The target is 3-isopropylmalate dehydratase from Alphaproteobacteria.

Target sequence: MTITGRVWAFGDNVSADNGIIQYSQVPDLGSFDIPALKAMLFVLLDPDFPQKVGEGDIVVAGRNFGHHSHPHACVAMRESGIRACVVESTDSAFIRKGLNNGLPIVPCPGITQIAGTGDQLEVDLVSGVARNLATGEERRFRPYAESMLQVWRLGGLAPALKERVSAAGL

Starting minibinder: SELEELVRLVIKWTALDEPVEDPDDPMEVFRALLPEFEASGLSARERKIIGRAFKKVEKEAQQ

Predicted structure:
Amino acid sequence: MTITGRVWAFGDNVSADNGIIQYSQVPDLGSFDIPALKAMLFVLLDPDFPQKVGEGDIVVAGRNFGHHSHPHACVAMRESGIRACVVESTDSAFIRKGLNNGLPIVPCPGITQIAGTGDQLEVDLVSGVARNLATGEERRFRPYAESMLQVWRLGGLAPALKERVSAAGL
Amino acid sequence: SELEELVRLVIKWTALDEPVEDPDDPMEVFRALLPEFEASGLSARERKIIGRAFKKVEKEAQQ
Repeated sequence: MTITGRVWAFGDNVSADNGIIQYSQVPDLGSFDIPALKAMLFVLLDPDFPQKVGEGDIVVAGRNFGHHSHPHACVAMRESGIRACVVESTDSAFIRKGLNNGLPIVPCPGITQIAGTGDQLEVDLVSGVARNLATGEERRFRPYAESMLQVWRLGGLAPALKERVSAAGL
Repeated sequence: SELEELVRLVIKWTALDEPVEDPDDPMEVFRALLPEFEASGLSARERKIIGRAFKKVEKEAQQ
């Protein structure tokens, strides 16, 4: 499973609740208002980001990405076309929220040394390699097991479990 | 089954990287995920079937 796309690079300490999105302005916490979430994506860091982001884009960020995490941040990124986040560090709570919402969030030390905004990055989730396609520079991360890649392909944990229920005839 | 295999993997993944109070407790993992399942549009029937799969995996782990 390989994701290739244009990089948007951000710095350290980008929180989920006041960096990726503005959680205080989420209109309904019990469901996902997709247009509202997309409209607030990264606007605190780049006011025009919702108009710039495109299908297949990759976020690169520094340490402590997605702290104060919420699934709404993952939904905002996924629905705006972001297909992976490759970051210096993040916590397991945010990685799980990404998995549940069909967005790989990958702790990859050294990634900010090789990839910046506008670069083309290839992320191989099977081998655990991120590569800048212009320079050939690589950094390694913990690879995903095939069964977890299927969760990502199905759009998250809930769709994957639903598919398994349907396939079993239950 | 494939459902139970995915449930085992989720529990294992969560236990390694998820700050649930008891990461070895399959039903704690299920309860932590239930609000997201509801928000993602899983039906009550589907959530019940999935919950039974978590319970079965829990019982197998106790043997």

All structures and binding outcomes here are computed predictions, and none has been measured in an experiment.

L9E/W13R in the binder: likely on par with the starting design, which remains the reference for further mutations. On helix 1, W13 lies against target L99, whereas R13, in a shifted pose, meets target R142 and Y144 and hydrogen-bonds to the backbone of R142 and P143. Binder L9 only grazes target S147, while E9 rests on A145 and M148. The positive charge of target R142, close to the new arginine, may offset these gains.

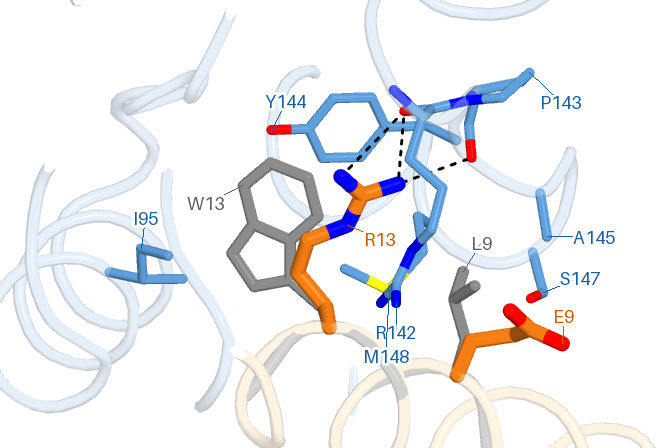
L9E/W13R near target R142, P143, Y144, A145 and M148, with the old binder overlaid on the new pose, old side chains in gray, new ones in orange and target residues in blue. Dashes in these pictures mark polar contacts in a single prediction; the text counts only contacts that most of the models share.

Scoring of W13R/L33F against the target places its predicted binding above the reference, and both mutations are kept. The pose shifts, and R13 again reaches the backbone of target R142 and P143, now also hydrogen-bonding to Y144. On helix 2, F33 retains the leucine's contact with target L157 and adds R96 and L99. The larger ring may cover surface that the tryptophan vacates, though its effect is not isolated.

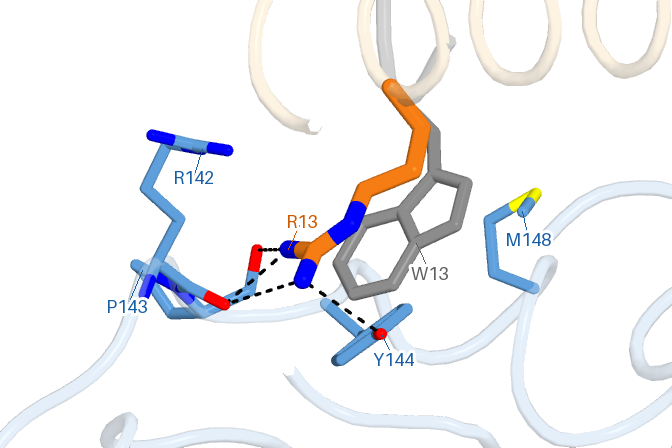
W13R beside target R142, P143, Y144 and M148, with the old binder overlaid on the new pose.

With F33V/E36D, predicted affinity for the target is much worse, and the reference stands. The small V33 only brushes the target patch that the phenylalanine covers. In the following binder loop, E36 forms a salt bridge with target K97, while the shorter D36 holds only N100. Both side chains plausibly lack reach.

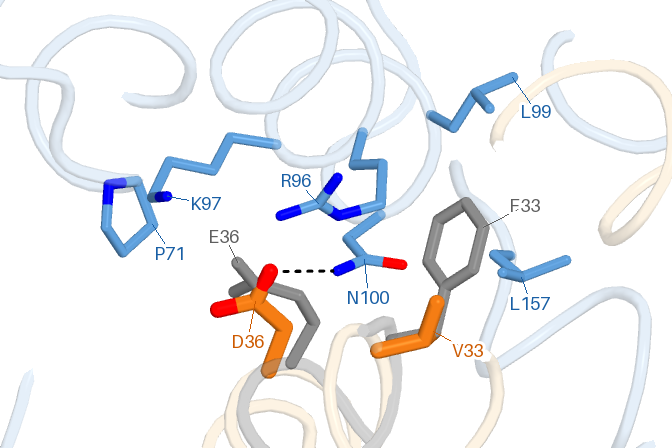
F33V/E36D among target R96, K97, L99, N100 and L157.

L3D/A32Q is expected to weaken the complex greatly and is dropped. In the reference, L3 on helix 1 lies against target R164 and V165, and A32 on helix 2 against target R96. The mutant cannot be placed reliably, so its contacts are unknown. Putting a carboxylate where leucine provides nonpolar packing is one possible cost.

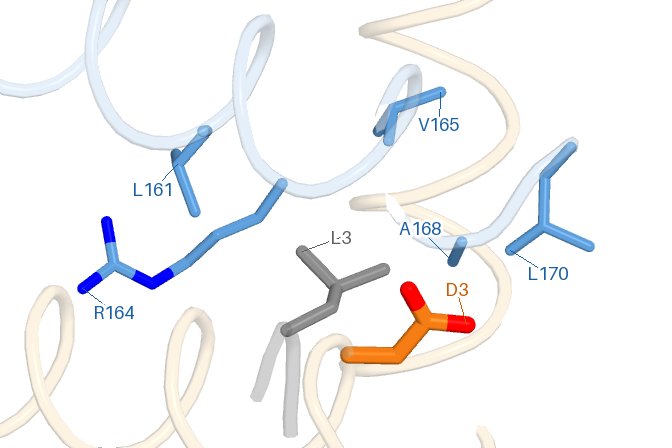
L3D near target L161, R164 and V165, with the mutant overlaid on the earlier pose.

As for F37I/I50W, the binder is predicted to bind far worse, so neither mutation is kept. Loop residue F37 covers target L157, A158 and L161 in the reference, and I50 on helix 3 meets target L161 and V165. No dependable pose emerges for the mutant. Both replacements are hydrophobic, which suggests that shape and size matter along this target helix.

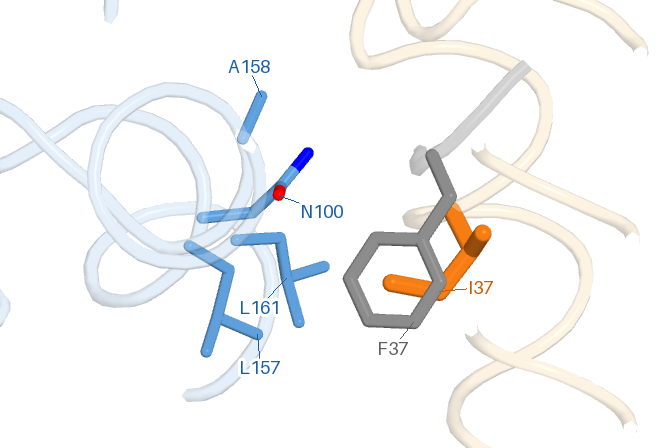
F37I with target N100, L157, A158 and L161.

F37L/E46D in the binder: likely a far poorer binder than the reference, which stays. L37 keeps target A158 but loses L157 and L161. On helix 3, D46 gives up the glutamate's salt bridge to target K162 and merely skims V165. Either loss could account for the decline.

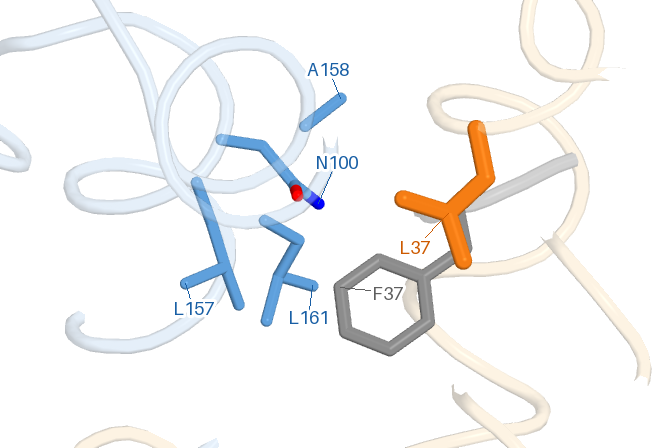
F37L beside target L157, A158 and L161.

The prediction for E36G/I50V places it far below the reference, with no trustworthy pose, and it is set aside. Glycine removes the binder side chain that pairs with target K97 and may loosen the loop. Valine shortens the one facing target L161 and V165, perhaps leaving a gap.

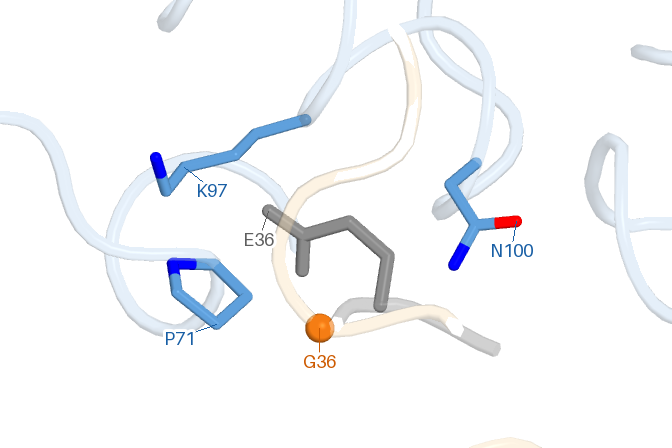
E36G near target P71, K97 and N100, with the mutant overlaid on the earlier pose.

For L9Y/E46R, computed affinity falls sharply, and the reference is unchanged. Before mutation, binder L9 rests on target A145 and M148, and binder E46 pairs with target K162. The mutant's placement is uncertain, but arginine would face that lysine with a like charge, and the bulky tyrosine may also fit poorly.

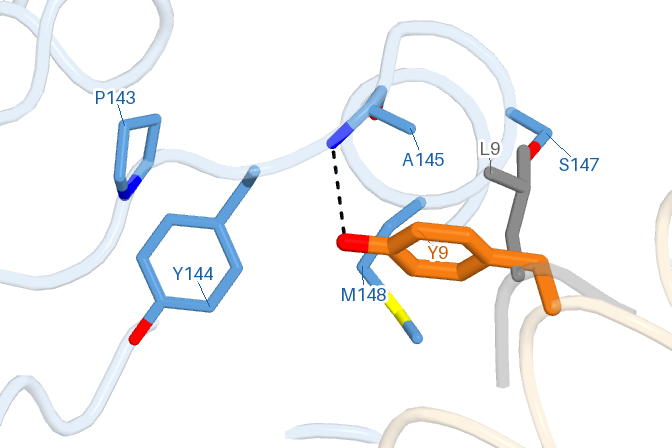
L9Y near target A145, S147 and M148.

D17P/E18D is expected to leave the complex much weaker and is not carried forward. In the loop after helix 1, P17 still touches target I95 but cannot form the aspartate's salt bridge with R142, and D18 nearly loses the glutamate's contact with target S92. The hydrogen bond from binder R13 to target Y144 also disappears. D17 may help by balancing the positive charges gathered here.

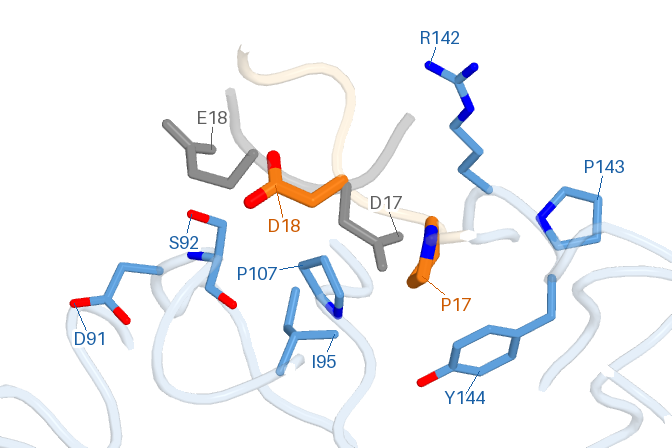
D17P/E18D with target S92, I95, R142 and Y144.

As for L9E/T14V, the mutant ends up binding better in the model and becomes the reference. E9 touches the same target residues as L9, A145 and M148. Just past helix 1, V14 settles against target R96, which threonine hardly reaches, although binder R13 loses its hydrogen bond to target Y144. Valine may suit the nonpolar stretch of the R96 side chain, but the gain belongs to the pair.

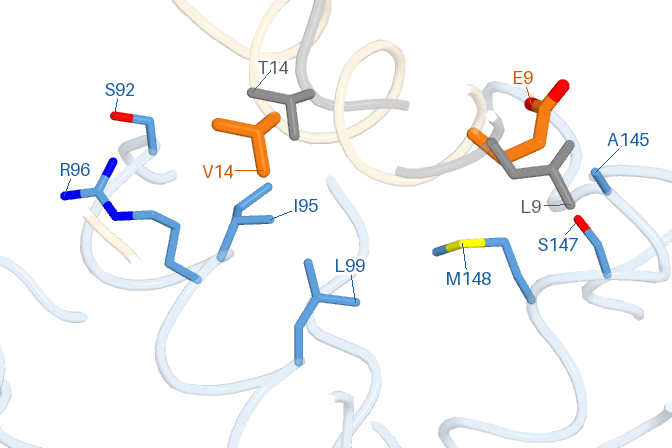
L9E/T14V with target R96, A145 and M148.

E5I/R45S in the binder: likely a poorer binder than the reference, which is retained. Position 5 on helix 1 only grazes target S147 with either side chain. On helix 3, R45 hydrogen-bonds to the backbone of target L170, while the short S45 makes no lasting contact. That lost bond is the more visible explanation.

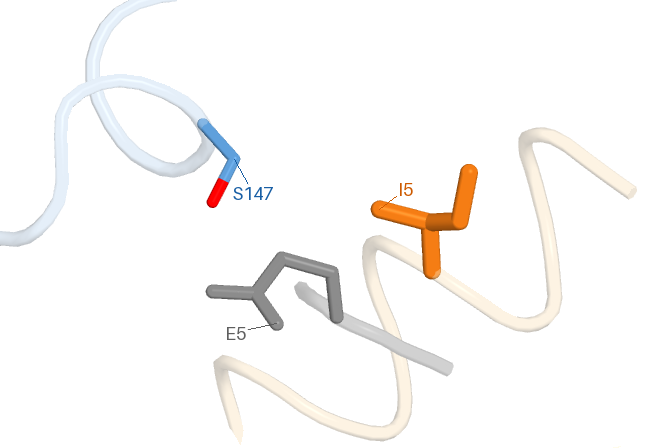
E5I beside target S147.

Modelling of V7A/E9L places it below the reference, so it is discarded. On helix 1, A7 loses the valine's faint contact with target L161, and L9 keeps target M148 while exchanging A145 for S147. The result fits a preference for glutamate at position 9, but alanine could also weaken the binder's own core.

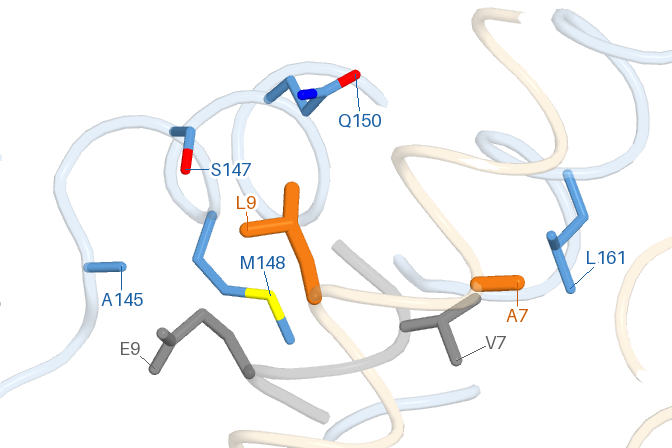
V7A/E9L near target A145, S147, M148 and L161.

With L42A/E46R, predicted affinity is greatly reduced, and the reference holds. Binder L42, in the loop before helix 3, lies on target A158 and K162, next to the salt bridge from binder E46. The mutant has no reliable pose, but trimming the leucine and reversing the charge could both undo this patch. Every mutant that replaces E46 fares badly, though always with a second mutation.

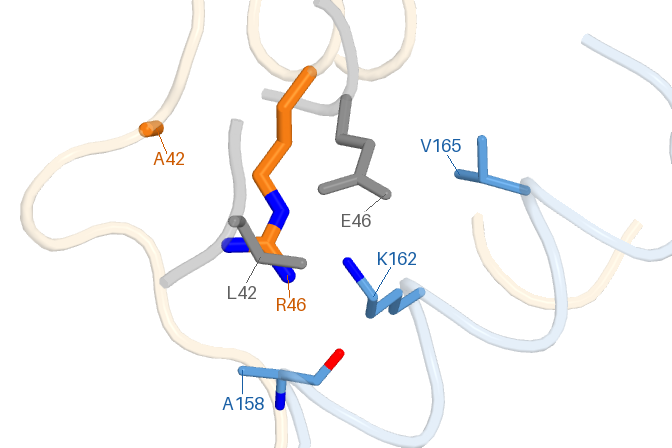
L42A/E46R near target A158, K162 and V165, with the mutant overlaid on the earlier pose.

A15P/G51A is expected to strengthen the complex, and this mutant is the new reference. Loop residue A15 has no stable contact, whereas the P15 backbone hydrogen-bonds to target S92 and R96. Binder V10 gains target L99 and binder V14 gains target I95, while binder F33 trades its packing against target R96 and L99 for a backbone hydrogen bond to N100. Position 51 on helix 3 stays off the interface. Proline may stiffen the loop in a useful shape, and alanine may steady the helix.

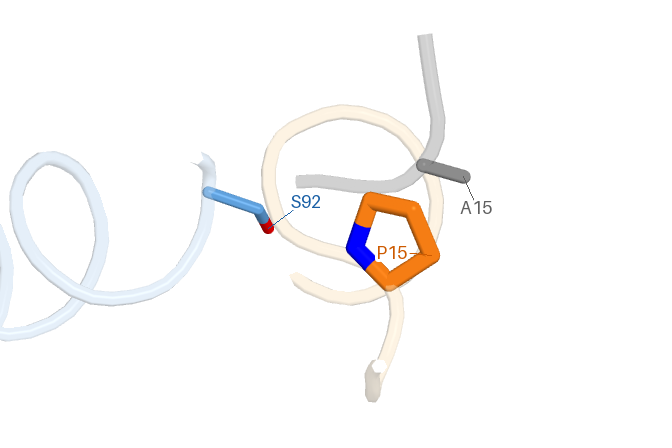
A15P beside target S92.

As for K12R/F37E, the binder is predicted to bind about as well as before, and the reference stays. On helix 1, K12 hardly meets target R142, and R12 brings a like charge close to it. Binder F37 by now lies on target G30, S31 and F32, and E37 loses these contacts. The contacts do not explain why this costs so little.

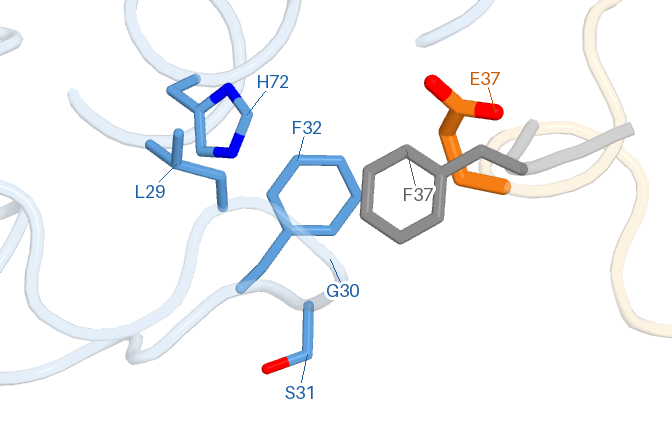
F37E near target G30, S31 and F32.

F30M/K48R in the binder: likely a better binder than the reference, which it replaces. F30 on helix 2 just brushes target L161, and M30 has no persistent contact. Neither lysine nor arginine at position 48 on helix 3 engages the target. Direct contacts leave the gain unexplained, and an effect on the binder's own fold is possible.

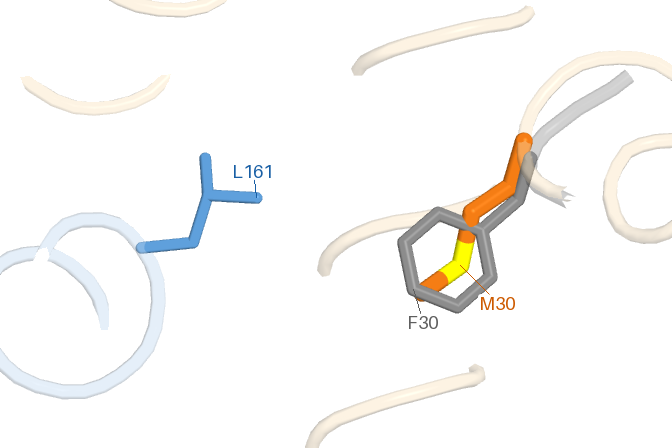
F30M near target L161.

Scoring of R13W/F33L, which restores the starting residues at both positions, puts predicted binding far below the reference, and it is rejected. W13 still lies against target R142, Y144 and M148 but lacks the arginine's hydrogen bonds to the target backbone. L33 loses the backbone hydrogen bond to target N100, and binder V14 and P15 lose theirs to target R96 and S92, respectively. Packing alone apparently cannot replace this polar network.

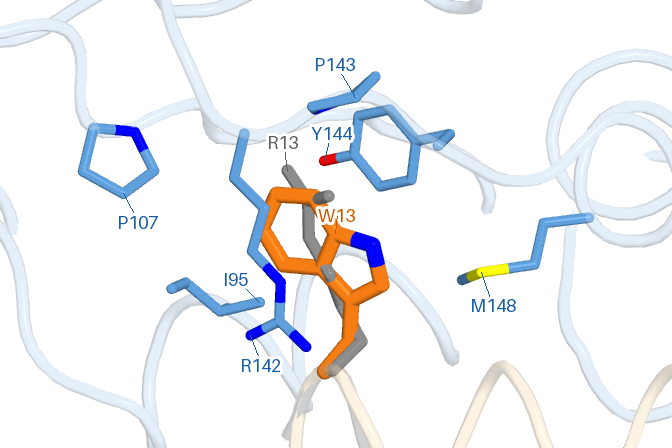
R13W with target R142, P143, Y144 and M148.

The best design carries L9E/W13R/T14V/A15P/F30M/L33F/K48R/G51A. It is predicted to bind far better than the start, with a confidently modelled interface.

Final sequence: SELEELVREVIKRVPLDEPVEDPDDPMEVMRAFLPEFEASGLSARERRIIARAFKKVEKEAQQ

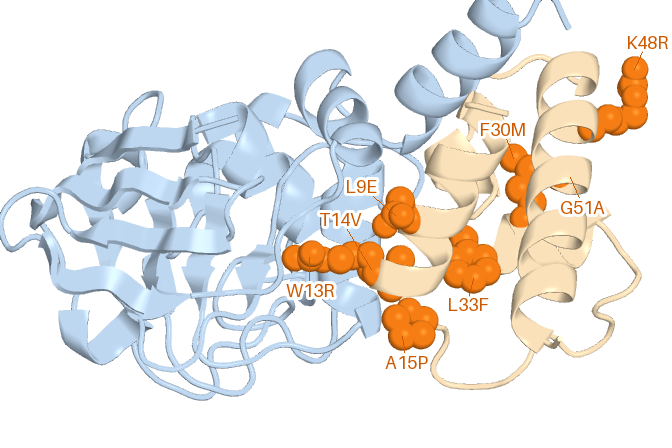
The final complex, with the target in pale blue, the binder in pale orange and side chains that differ from the start as orange spheres.

Against this target, the predictions favor nonpolar side chains at binder L3, L6, V10, L42, I49 and I50, covering the target from L157 to L170. Charged binder residues border that surface: E2 pairs with target R164, E46 pairs with target K162, and R45 reaches the backbone of target L170. They also favor arginine at 13 for the backbone of target R142 and P143, together with phenylalanine at 33, glutamate at 9, and valine and proline at 14 and 15 beside target S92 to R96. Binder L34 and E38 engage target N100. Since the mutations come in pairs, these individual preferences are inferences.

The changes to avoid are shortening side chains that form salt bridges, placing a positive charge opposite target K162, and shrinking, charging or greatly enlarging the nonpolar residues at 3, 42 and 50. Position 37 appears to depend on context: mutants that replace it fare badly while it faces target L157 to L161, yet glutamate is tolerated once it faces G30 to F32.